Target: HPr family phosphocarrier protein from Planctomycetota, possibly a single domain of it.

Target sequence: MWAGEGTLDEPVCQTTVQIRSQNGLHLRPAMQFVDLANQYDCEITIGNEKRRGDAKSIMHVIGLAAAAGTRLEITAKGPRAEEAVEVLRAFMERQTFDEEPSEDKK

Starting antibody Fv, numbered sequentially along each chain: VH: QVQLQESGPGLVKPSETLSLTCTVSGYSIISFDYLGWIRQPPGKGLEWIGSIVVGVKAFYNPSLKTRVTISVDTSKNQFSLKLSSVTAADTAVYYCARAELVQRGGGGRRLSSFAIWGQGTMVTVSS VL: QSALTQPPSASGSPGQSVTISCTGTSSDVRRLSYVSWYQQHPGKAPKLMIYEVSKRPSGVPDRFSGSKSGNTASLTVSGLQAEDEADYYCSSHASGGRLVFGGGTKLTVL

Predicted starting complex, target first:
């Protein structure tokens, strides 16, 4: 019997991403990232040694000021944490997505 | 009212590719929608085939992953399933489904629960 | 070898309560912190009855209730009616972004 971490209620998943977009994690992709993170019921943080914040907060994510090439760590704890990190990593590494226009809301 | 409708051939020969389309009406597919395909062999239970987070990533049942592709065409408001190299074991009713986006402004949480289903289409794999 | 195990059948008389269980049997699904229940009448598409263990979508009567204890989720149908006769499936997410359905329970109203 493995005697390690005993709780099965709080899976924790972590991945590292590197910003590929030459424009960095600016407002539009940051808003998309936050919107995607908010689809998951787990706790999600993003950052590095210098700055870390709530992946579900636009102010925290913008505050990372992540330029192209910046490496960030995404950590998720709770329901669907594994899916959350995989989805968020895929998004961050595809920052050239064909996103629908975000022009004026009617 | 959001509606989903499956369409495609009802009969597919062994070794060929099963190709189905789900047409969405009453709603325009947007980025990050969670859309899925589920099948049910006659007299048997539901089996998840795969899901797609639109514009981001697809997830597939490991038993099918080498044969299955899910894609989205937002210009036609459709999403599709392709399942290659079919056998009689792939005979089933095929459903498309969408998870409900219930709290758009209230924290953005969504359930990965399929609230909206198509009526299903029977696909038979036979020589 | 993840699986959600449901009894193959359940039954009750009109007006009674019946409970259907859904047990996570492997490390993939043992959390069950995010369980849904679907009702399926013959020849029809599944209908979502319960999400997030215990929440009901709009239009689902409150005689359908869900709960969880440990690795087992339960659907309770109280005040049983003839139209409740159907197949019931639980579902949960598993590792790797997978979605798993239980094997289904045929509920018979006697």
């Amino acid at each position: 019997m493995w005697a390690g971490e005993g709780t099965l209620d709080e899976p924790v998943c972590q991945t590292t991403v590197q910003i590929r977009s030459q424009n960095g994690l600016h407002l539009r992709p940051a808003m998309q990232f936050v919107d995607l993170a908010n689809q998951y019921d787990c706790e999600i943080t993003i950052g590095n040694e210098k700055r870390r914040g709530d992946a579900k907060s636009i102010m925290h994510v913008i505050g990372l000021a992540a330029a192209a090439g910046t490496r960030l760590e995404i950590t998720a704890k709770g329901p669907r944490a594994e899916e959350a990190v995989e989805v968020l990593r895929a998004f961050m590494e595809r920052q050239t997505f064909d996103e629908e226009p975000s022009e004026d809301k009617k | 009212q959001v509606q989903l409708q499956e369409s495609g051939p009802g009969l597919v020969k062994p070794s060929e590719t099963l190709s189905l389309t789900c047409t969405v009406s009453g709603y325009s597919i947007i980025s990050f929608d969670y859309l899925g395909w589920i099948r049910q062999p006659p007299g048997k239970g539901l089996e998840w085939i795969g899901s797609i987070v639109v514009g981001v990533k697809a997830f597939y049942n490991p038993s099918l992953k080498t044969r299955v592709t899910i894609s989205v065409d937002t210009s036609k408001n459709q999403f599709s399933l392709k399942l290659s190299s079919v056998t009689a074991a792939d005979t089933a009713v095929y459903y498309c489904a969408r998870a409900e986006l219930v709290q758009r402004g209230g924290g953005g949480r969504r359930l990965s629960s399929f609230a909206i289903w198509g009526q299903g289409t029977m696909v038979t794999v036979s020589s | 070898q993840s699986a959600l195990t449901q009894p193959p059948s359940a039954s009750g008389s009109p007006g009674q309560s019946v409970t259907i269980s859904c047990t996570g049997t492997s490390s993939d699904v043992r959390r069950l912190s995010y369980v849904s229940w679907y009702q399926q009448h013959p020849g029809k598409a599944p209908k979502l009855m319960i999400y997030e263990v215990s929440k009901r979508p709009s239009g689902v009567p409150d005689r359908f209730s869900g709960s969880k204890s440990g690795n087992t989720a339960s659907l309770t149908v109280s005040g049983l009616q003839a139209e409740d006769e159907a197949d019931y499936y639980c579902s949960s997410h598993a590792s790797g972004g997978r979605l798993v359905f239980g094997g289904g329970t045929k509920l018979t109203v006697l």

All structures and binding effects described here are computed, not measured.

## Light-chain H93P

With light-chain H93P, predicted binding suffers badly. His93, in CDR-L3, rests against the target's Arg80, whereas the proline variant yields no reliable model of the complex. Proline removes the imidazole and restricts the backbone, and either effect could be responsible. The starting design remains the incumbent.

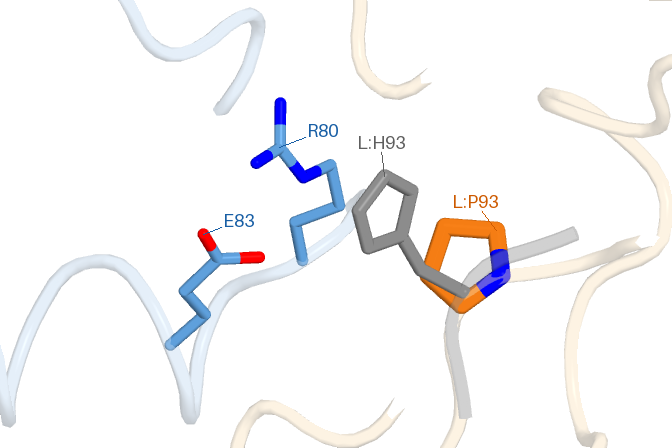
Light-chain H93P near target Arg80 and Glu83, with the old side chain gray, the new one orange and target residues blue. Throughout, dashed lines are the polar contacts of just the one model drawn; the text counts only contacts that most of the models share.

## Heavy-chain G106N

If you make heavy-chain G106N, predicted binding goes up. Gly106 in CDR-H3 has no consistent contact, but asparagine hydrogen-bonds to the target's Asn38, a natural pairing of amides. Nearby, heavy-chain Arg104 gains a hydrogen bond to the target's Tyr40 backbone and a salt bridge to Asp41, so the benefit may extend along the loop. This variant becomes the incumbent.

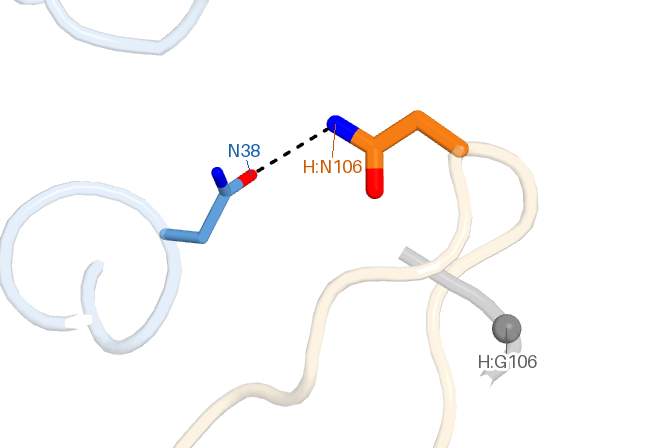
Heavy-chain G106N beside target Asn38, with the old binder superimposed on the new pose.

## Heavy-chain E100M

Given heavy-chain E100M, the model expects greatly diminished binding. Neither side chain at this CDR-H3 position steadily touches the target, yet the binder repositions. Heavy-chain Phe32 loses its backbone hydrogen bond to the target's Gln39, and heavy-chain Arg104 loses its bonds to the Asn38 and Tyr40 backbones. The glutamate may help shape this arginine-rich loop from within. Glu100 stays.

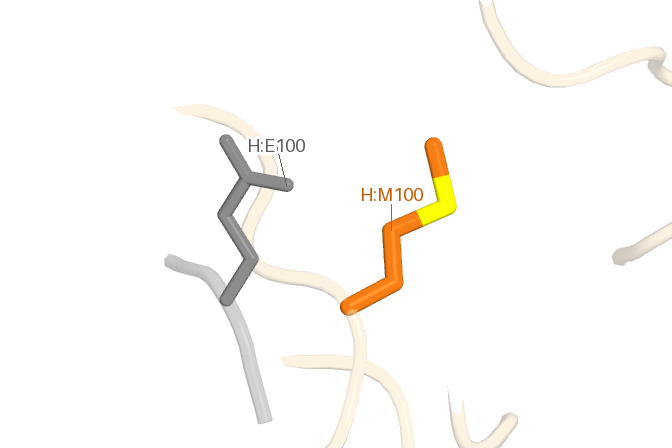
Heavy-chain E100M, with no target residue close enough to draw.

## Heavy-chain R110W

As for heavy-chain R110W, the variant is predicted to bind much more loosely. Arg110 in CDR-H3 lies against the target's Gln39 and Asp41, while tryptophan keeps only Gln39. The pose moves, breaking the hydrogen bonds from the heavy-chain Phe32 backbone to target Gln39 and from heavy-chain Arg104 to the target's Tyr40 backbone. A flexible cation probably suits the neighborhood of Asp41 better than a bulky neutral ring. Arg110 is retained.

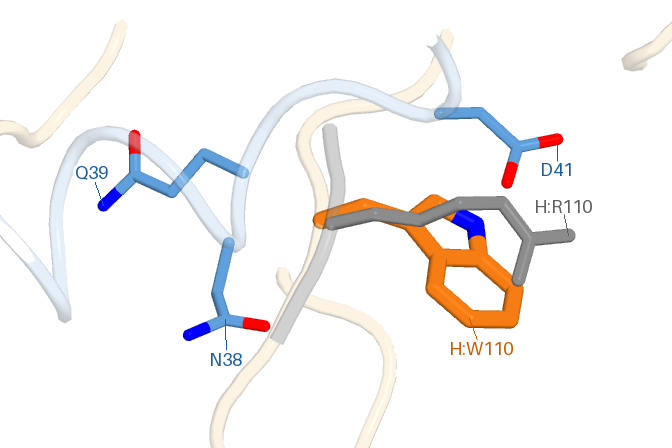
Heavy-chain R110W with target Asn38, Gln39 and Asp41.

## Heavy-chain L101I

Heavy-chain L101I versus the incumbent: the predicted advantage goes to the incumbent. Leu101 in CDR-H3 packs against the target's Gln39, which isoleucine only grazes. In the shifted pose, heavy-chain Arg110 picks up target Tyr40, but the hydrogen bonds lost with E100M disappear here too. Since the residues are isomers, shape seems to matter: branching next to the backbone may fit this loop poorly.

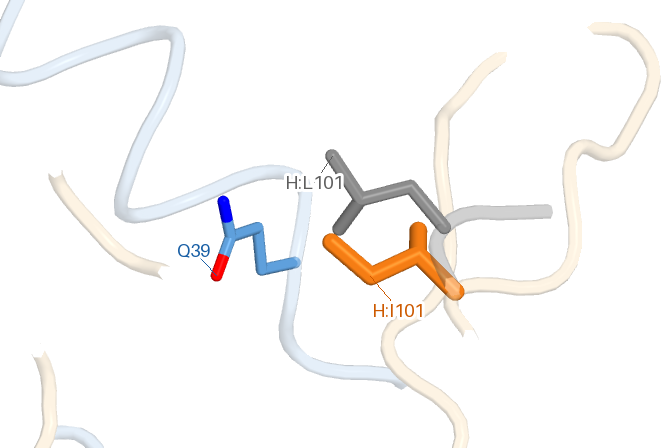
Heavy-chain L101I beside target Gln39.

## Heavy-chain V54N

Heavy-chain V54N is predicted to reduce affinity. Neither valine nor asparagine at this CDR-H2 position holds a steady target contact, although the binder's placement changes. The contacts do not explain the loss. Valine may support the neighboring heavy-chain Val53 and Val56, which do meet the target. The incumbent is unchanged.

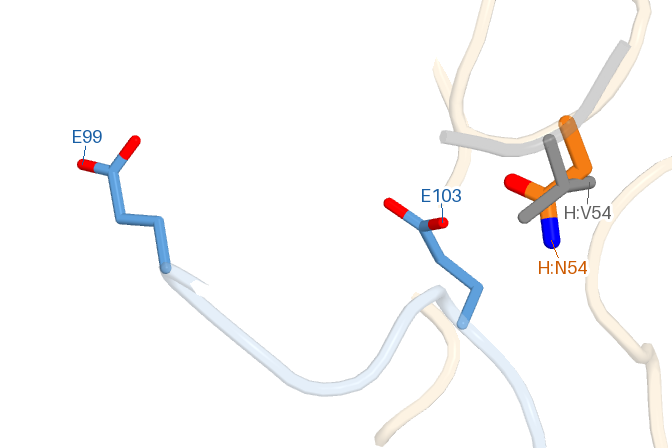
Heavy-chain V54N with target Glu99 and Glu103.

## Heavy-chain N106V

In the case of heavy-chain N106V, modelled binding suffers. Valine has no polar group to maintain the hydrogen bond to the target's Asn38, and it finds no other lasting partner. As the pose changes, heavy-chain Arg104 releases the target's Asn38 and Tyr40 backbones, and light-chain Ser33 leaves target Pro79. Asparagine outperforms both glycine and valine, which suggests that its amide matters more than simply having a side chain. Asn106 stays.

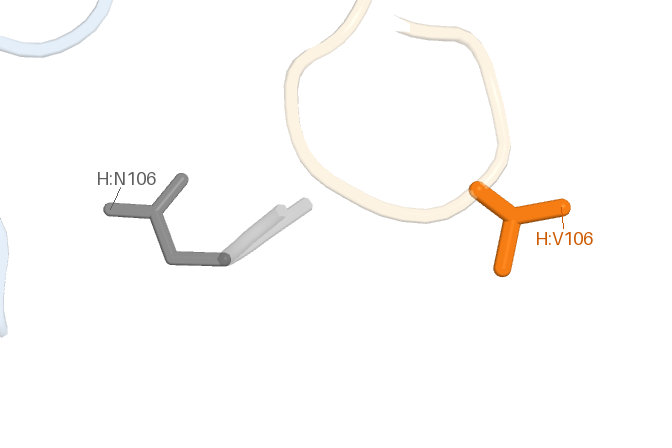
Heavy-chain N106V, with the old binder superimposed on the new pose and no target residue near enough to draw.

## Heavy-chain G105P

Make heavy-chain G105P, and computed binding goes up. Neither residue has a stable target contact, but farther along CDR-H3, heavy-chain Leu111 now packs against the target's Tyr40. Proline plausibly stiffens a glycine-rich stretch in a shape suited to binding. The new incumbent carries heavy-chain G105P+G106N.

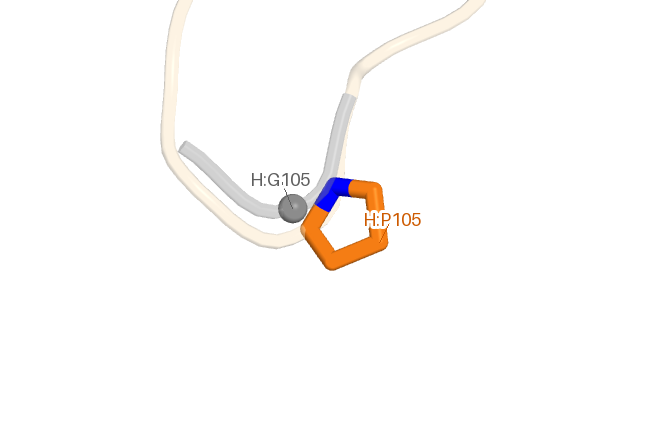
Heavy-chain G105P, with no target residue within drawing range.

## Heavy-chain F59L

Given heavy-chain F59L, the expectation is sharply diminished binding. Phe59 in CDR-H2 spans the target's Glu83, Glu86 and Val87 on the face of a helix. With leucine, the model cannot place the binder with confidence. A broad, flat ring probably covers the valine and the glutamates' carbon stems in a way the smaller leucine cannot. Phe59 is kept.

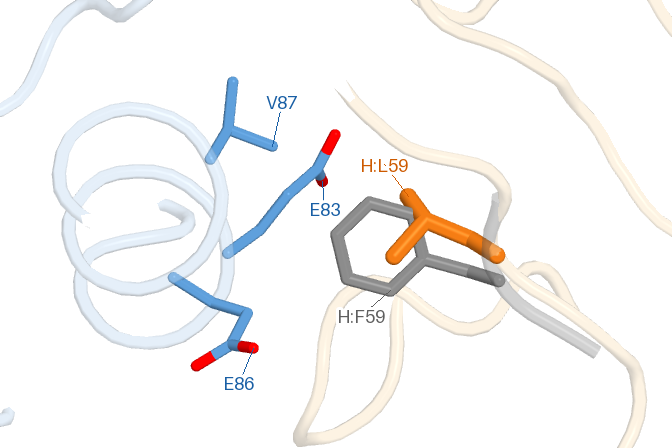
Heavy-chain F59L with target Glu83, Glu86 and Val87.

## Heavy-chain L101S

Regarding heavy-chain L101S, the variant is modelled to bind far more loosely. Leu101 only brushes the target's Gln39 in the current incumbent, and serine has no steady contact. Heavy-chain Leu111 also loses target Tyr40, and light-chain His93 loses a hydrogen bond to target Arg80. Taken with the isoleucine result, this suggests that leucine's bulk and shape both help brace CDR-H3. Leu101 remains.

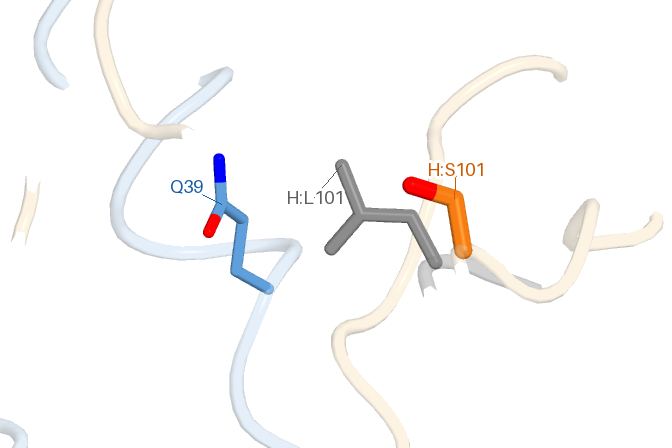
Heavy-chain L101S beside target Gln39.

## Heavy-chain Y34R

Heavy-chain Y34R versus the incumbent: the predicted advantage goes to the variant. Tyr34 in CDR-H1 makes only glancing contact with the target's Arg80 and Glu83. Arginine forms a salt bridge with Glu83 and hydrogen-bonds to target Gln39 and Tyr40, linking separate stretches of the target with its long reach and multiple donors. These gains apparently outweigh both the nearby positive charge of Arg80 and heavy-chain Phe59's lost contact with target Glu86. The incumbent becomes heavy-chain Y34R+G105P+G106N.

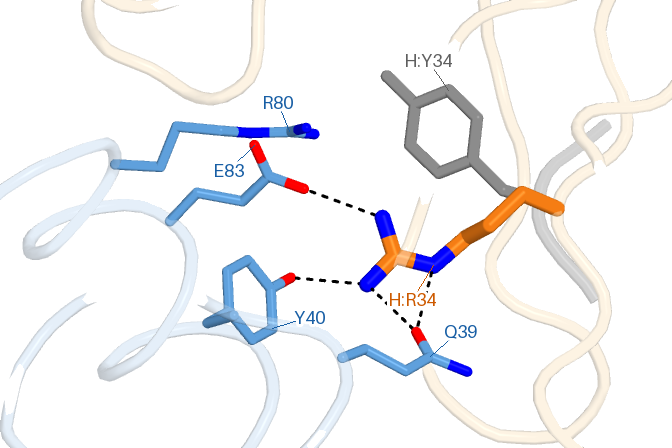
Heavy-chain Y34R with target Gln39, Tyr40, Arg80 and Glu83.

## Heavy-chain I30V

Heavy-chain I30V comes out roughly affinity-neutral in the prediction. This CDR-H1 position makes no regular target contact with either residue, so trimming one carbon has little to disturb at the interface. The incumbent keeps Ile30.

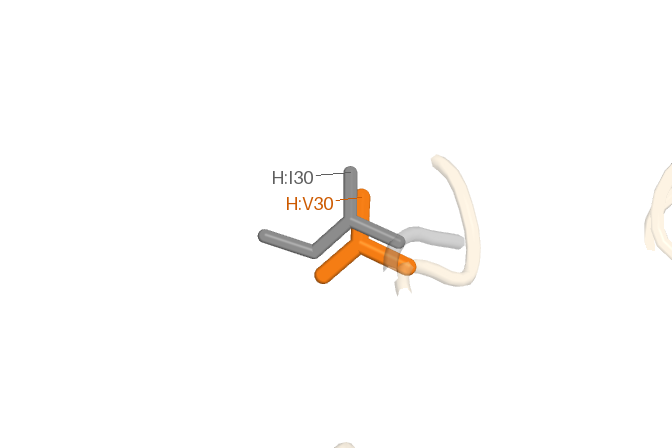
Heavy-chain I30V, with no target residue close enough to show.

## Light-chain S95F

With light-chain S95F, predicted binding is essentially unaffected. Ser95 in CDR-L3 just reaches the target's Glu82, and phenylalanine lies more fully against it. A nonpolar ring beside a carboxylate probably earns little from the added contact. The substitution is not carried forward.

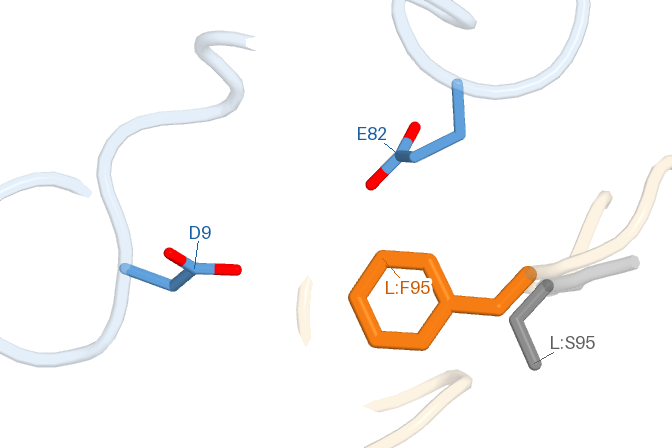
Light-chain S95F with target Asp9 and Glu82.

## Light-chain S95R

If you make light-chain S95R, expected binding stays about where it is. The pose moves, but arginine, like serine, only skims the target's Glu82, and no salt bridge appears despite the opposite charges. Small, aromatic and cationic residues all fare similarly, so the position seems permissive. Ser95 stays.

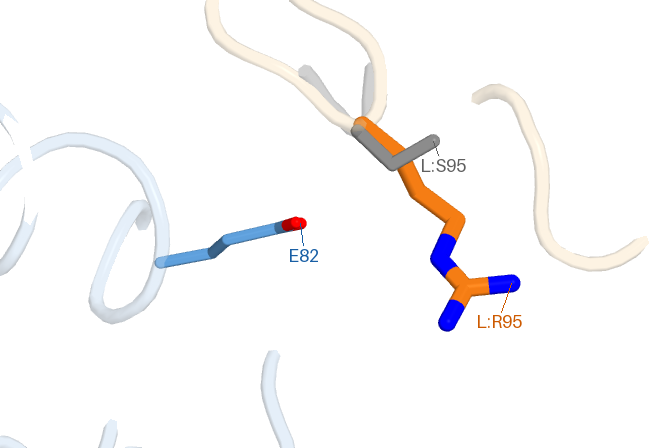
Light-chain S95R beside target Glu82.

## Light-chain G96S

Given light-chain G96S, the model expects largely unaltered binding. Gly96 in CDR-L3 already hydrogen-bonds to the target's Glu82 through its backbone, and serine bonds to the same residue, which may amount to an even trade. Heavy-chain Arg109 gains a salt bridge to target Asp35 without a clear net benefit. The incumbent stands.

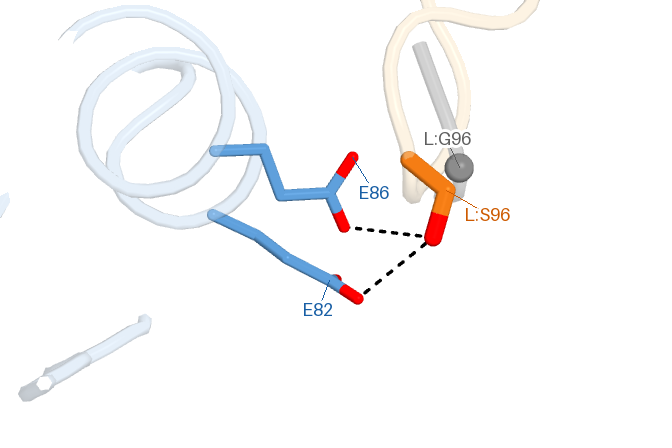
Light-chain G96S with target Glu82 and Glu86.

## Heavy-chain F32Y

As for heavy-chain F32Y, the variant is predicted to bind more loosely. Phe32 in CDR-H1 nestles against the target's Gln32, Asp35, Leu36 and Phe91. Tyrosine keeps Gln32, Leu36 and the backbone hydrogen bond to target Gln39, but loses Asp35 and Phe91. The added hydroxyl probably sits badly in this partly hydrophobic site. Phe32 is retained.

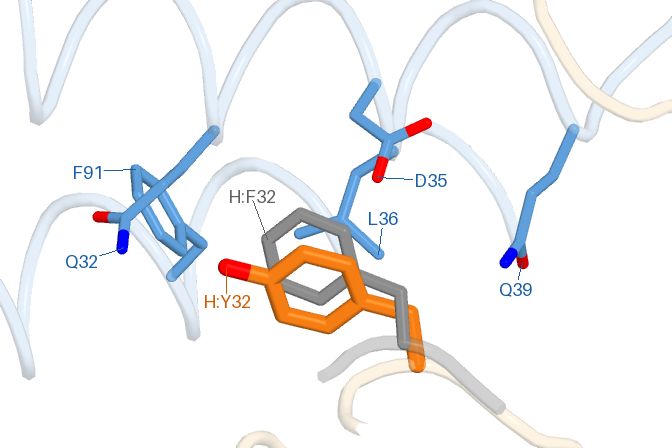
Heavy-chain F32Y with target Gln32, Asp35, Leu36, Gln39 and Phe91.

## Final design

The best design overall carries heavy-chain Y34R+G105P+G106N with the original light chain. It is predicted to bind far better than the starting design, and its interface is modelled with confidence.

Final sequence: VH: QVQLQESGPGLVKPSETLSLTCTVSGYSIISFDRLGWIRQPPGKGLEWIGSIVVGVKAFYNPSLKTRVTISVDTSKNQFSLKLSSVTAADTAVYYCARAELVQRPNGGRRLSSFAIWGQGTMVTVSS VL: QSALTQPPSASGSPGQSVTISCTGTSSDVRRLSYVSWYQQHPGKAPKLMIYEVSKRPSGVPDRFSGSKSGNTASLTVSGLQAEDEADYYCSSHASGGRLVFGGGTKLTVL

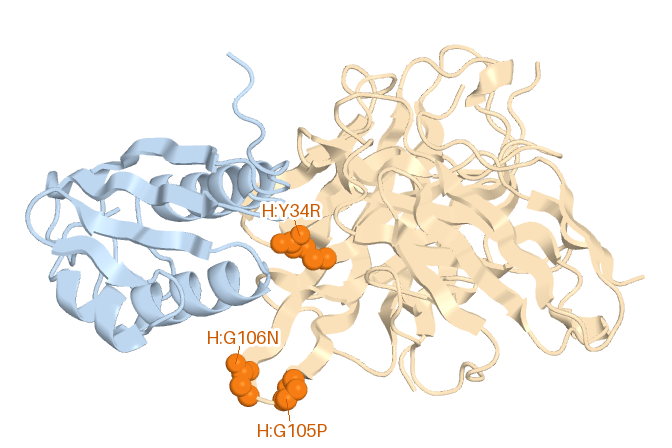
The whole final complex, with the target pale blue, the binder pale orange and side chains that differ from the start as orange spheres.

## What this target wants

The predictions favor nonpolar side chains on the target's helices: heavy-chain Phe32 against Leu36 and Phe91, and heavy-chain Phe59 against Glu83 and Val87. The untested heavy-chain Val53 and Val56 also cover target Val87.

Around the target's Asn38 to Asp41, they favor hydrogen-bond donors and positive charge. Heavy-chain Arg34 links target Gln39 and Tyr40 to Glu83, heavy-chain Arg104 pairs with Asp41, and heavy-chain Arg110 lies against Gln39. Asparagine is preferred at heavy-chain 106, although its bond to target Asn38 is not among the final model's steady contacts. Light-chain His93 and Tyr34 hold the target's Arg80.

Residues with little direct contact also count, probably by shaping the loops: the models prefer heavy-chain Val54, Glu100, Leu101 and Pro105 to the alternatives tried. Heavy-chain 30 and light-chain 95 and 96 tolerate the substitutions tested, and extra contact with target Glu82 brings no clear gain.

The predictions argue against tyrosine at heavy-chain 32, leucine at heavy-chain 59, tryptophan at heavy-chain 110, proline at light-chain 93, and CDR-H3 changes that disturb the hydrogen bonds to the target's Asn38 to Tyr40.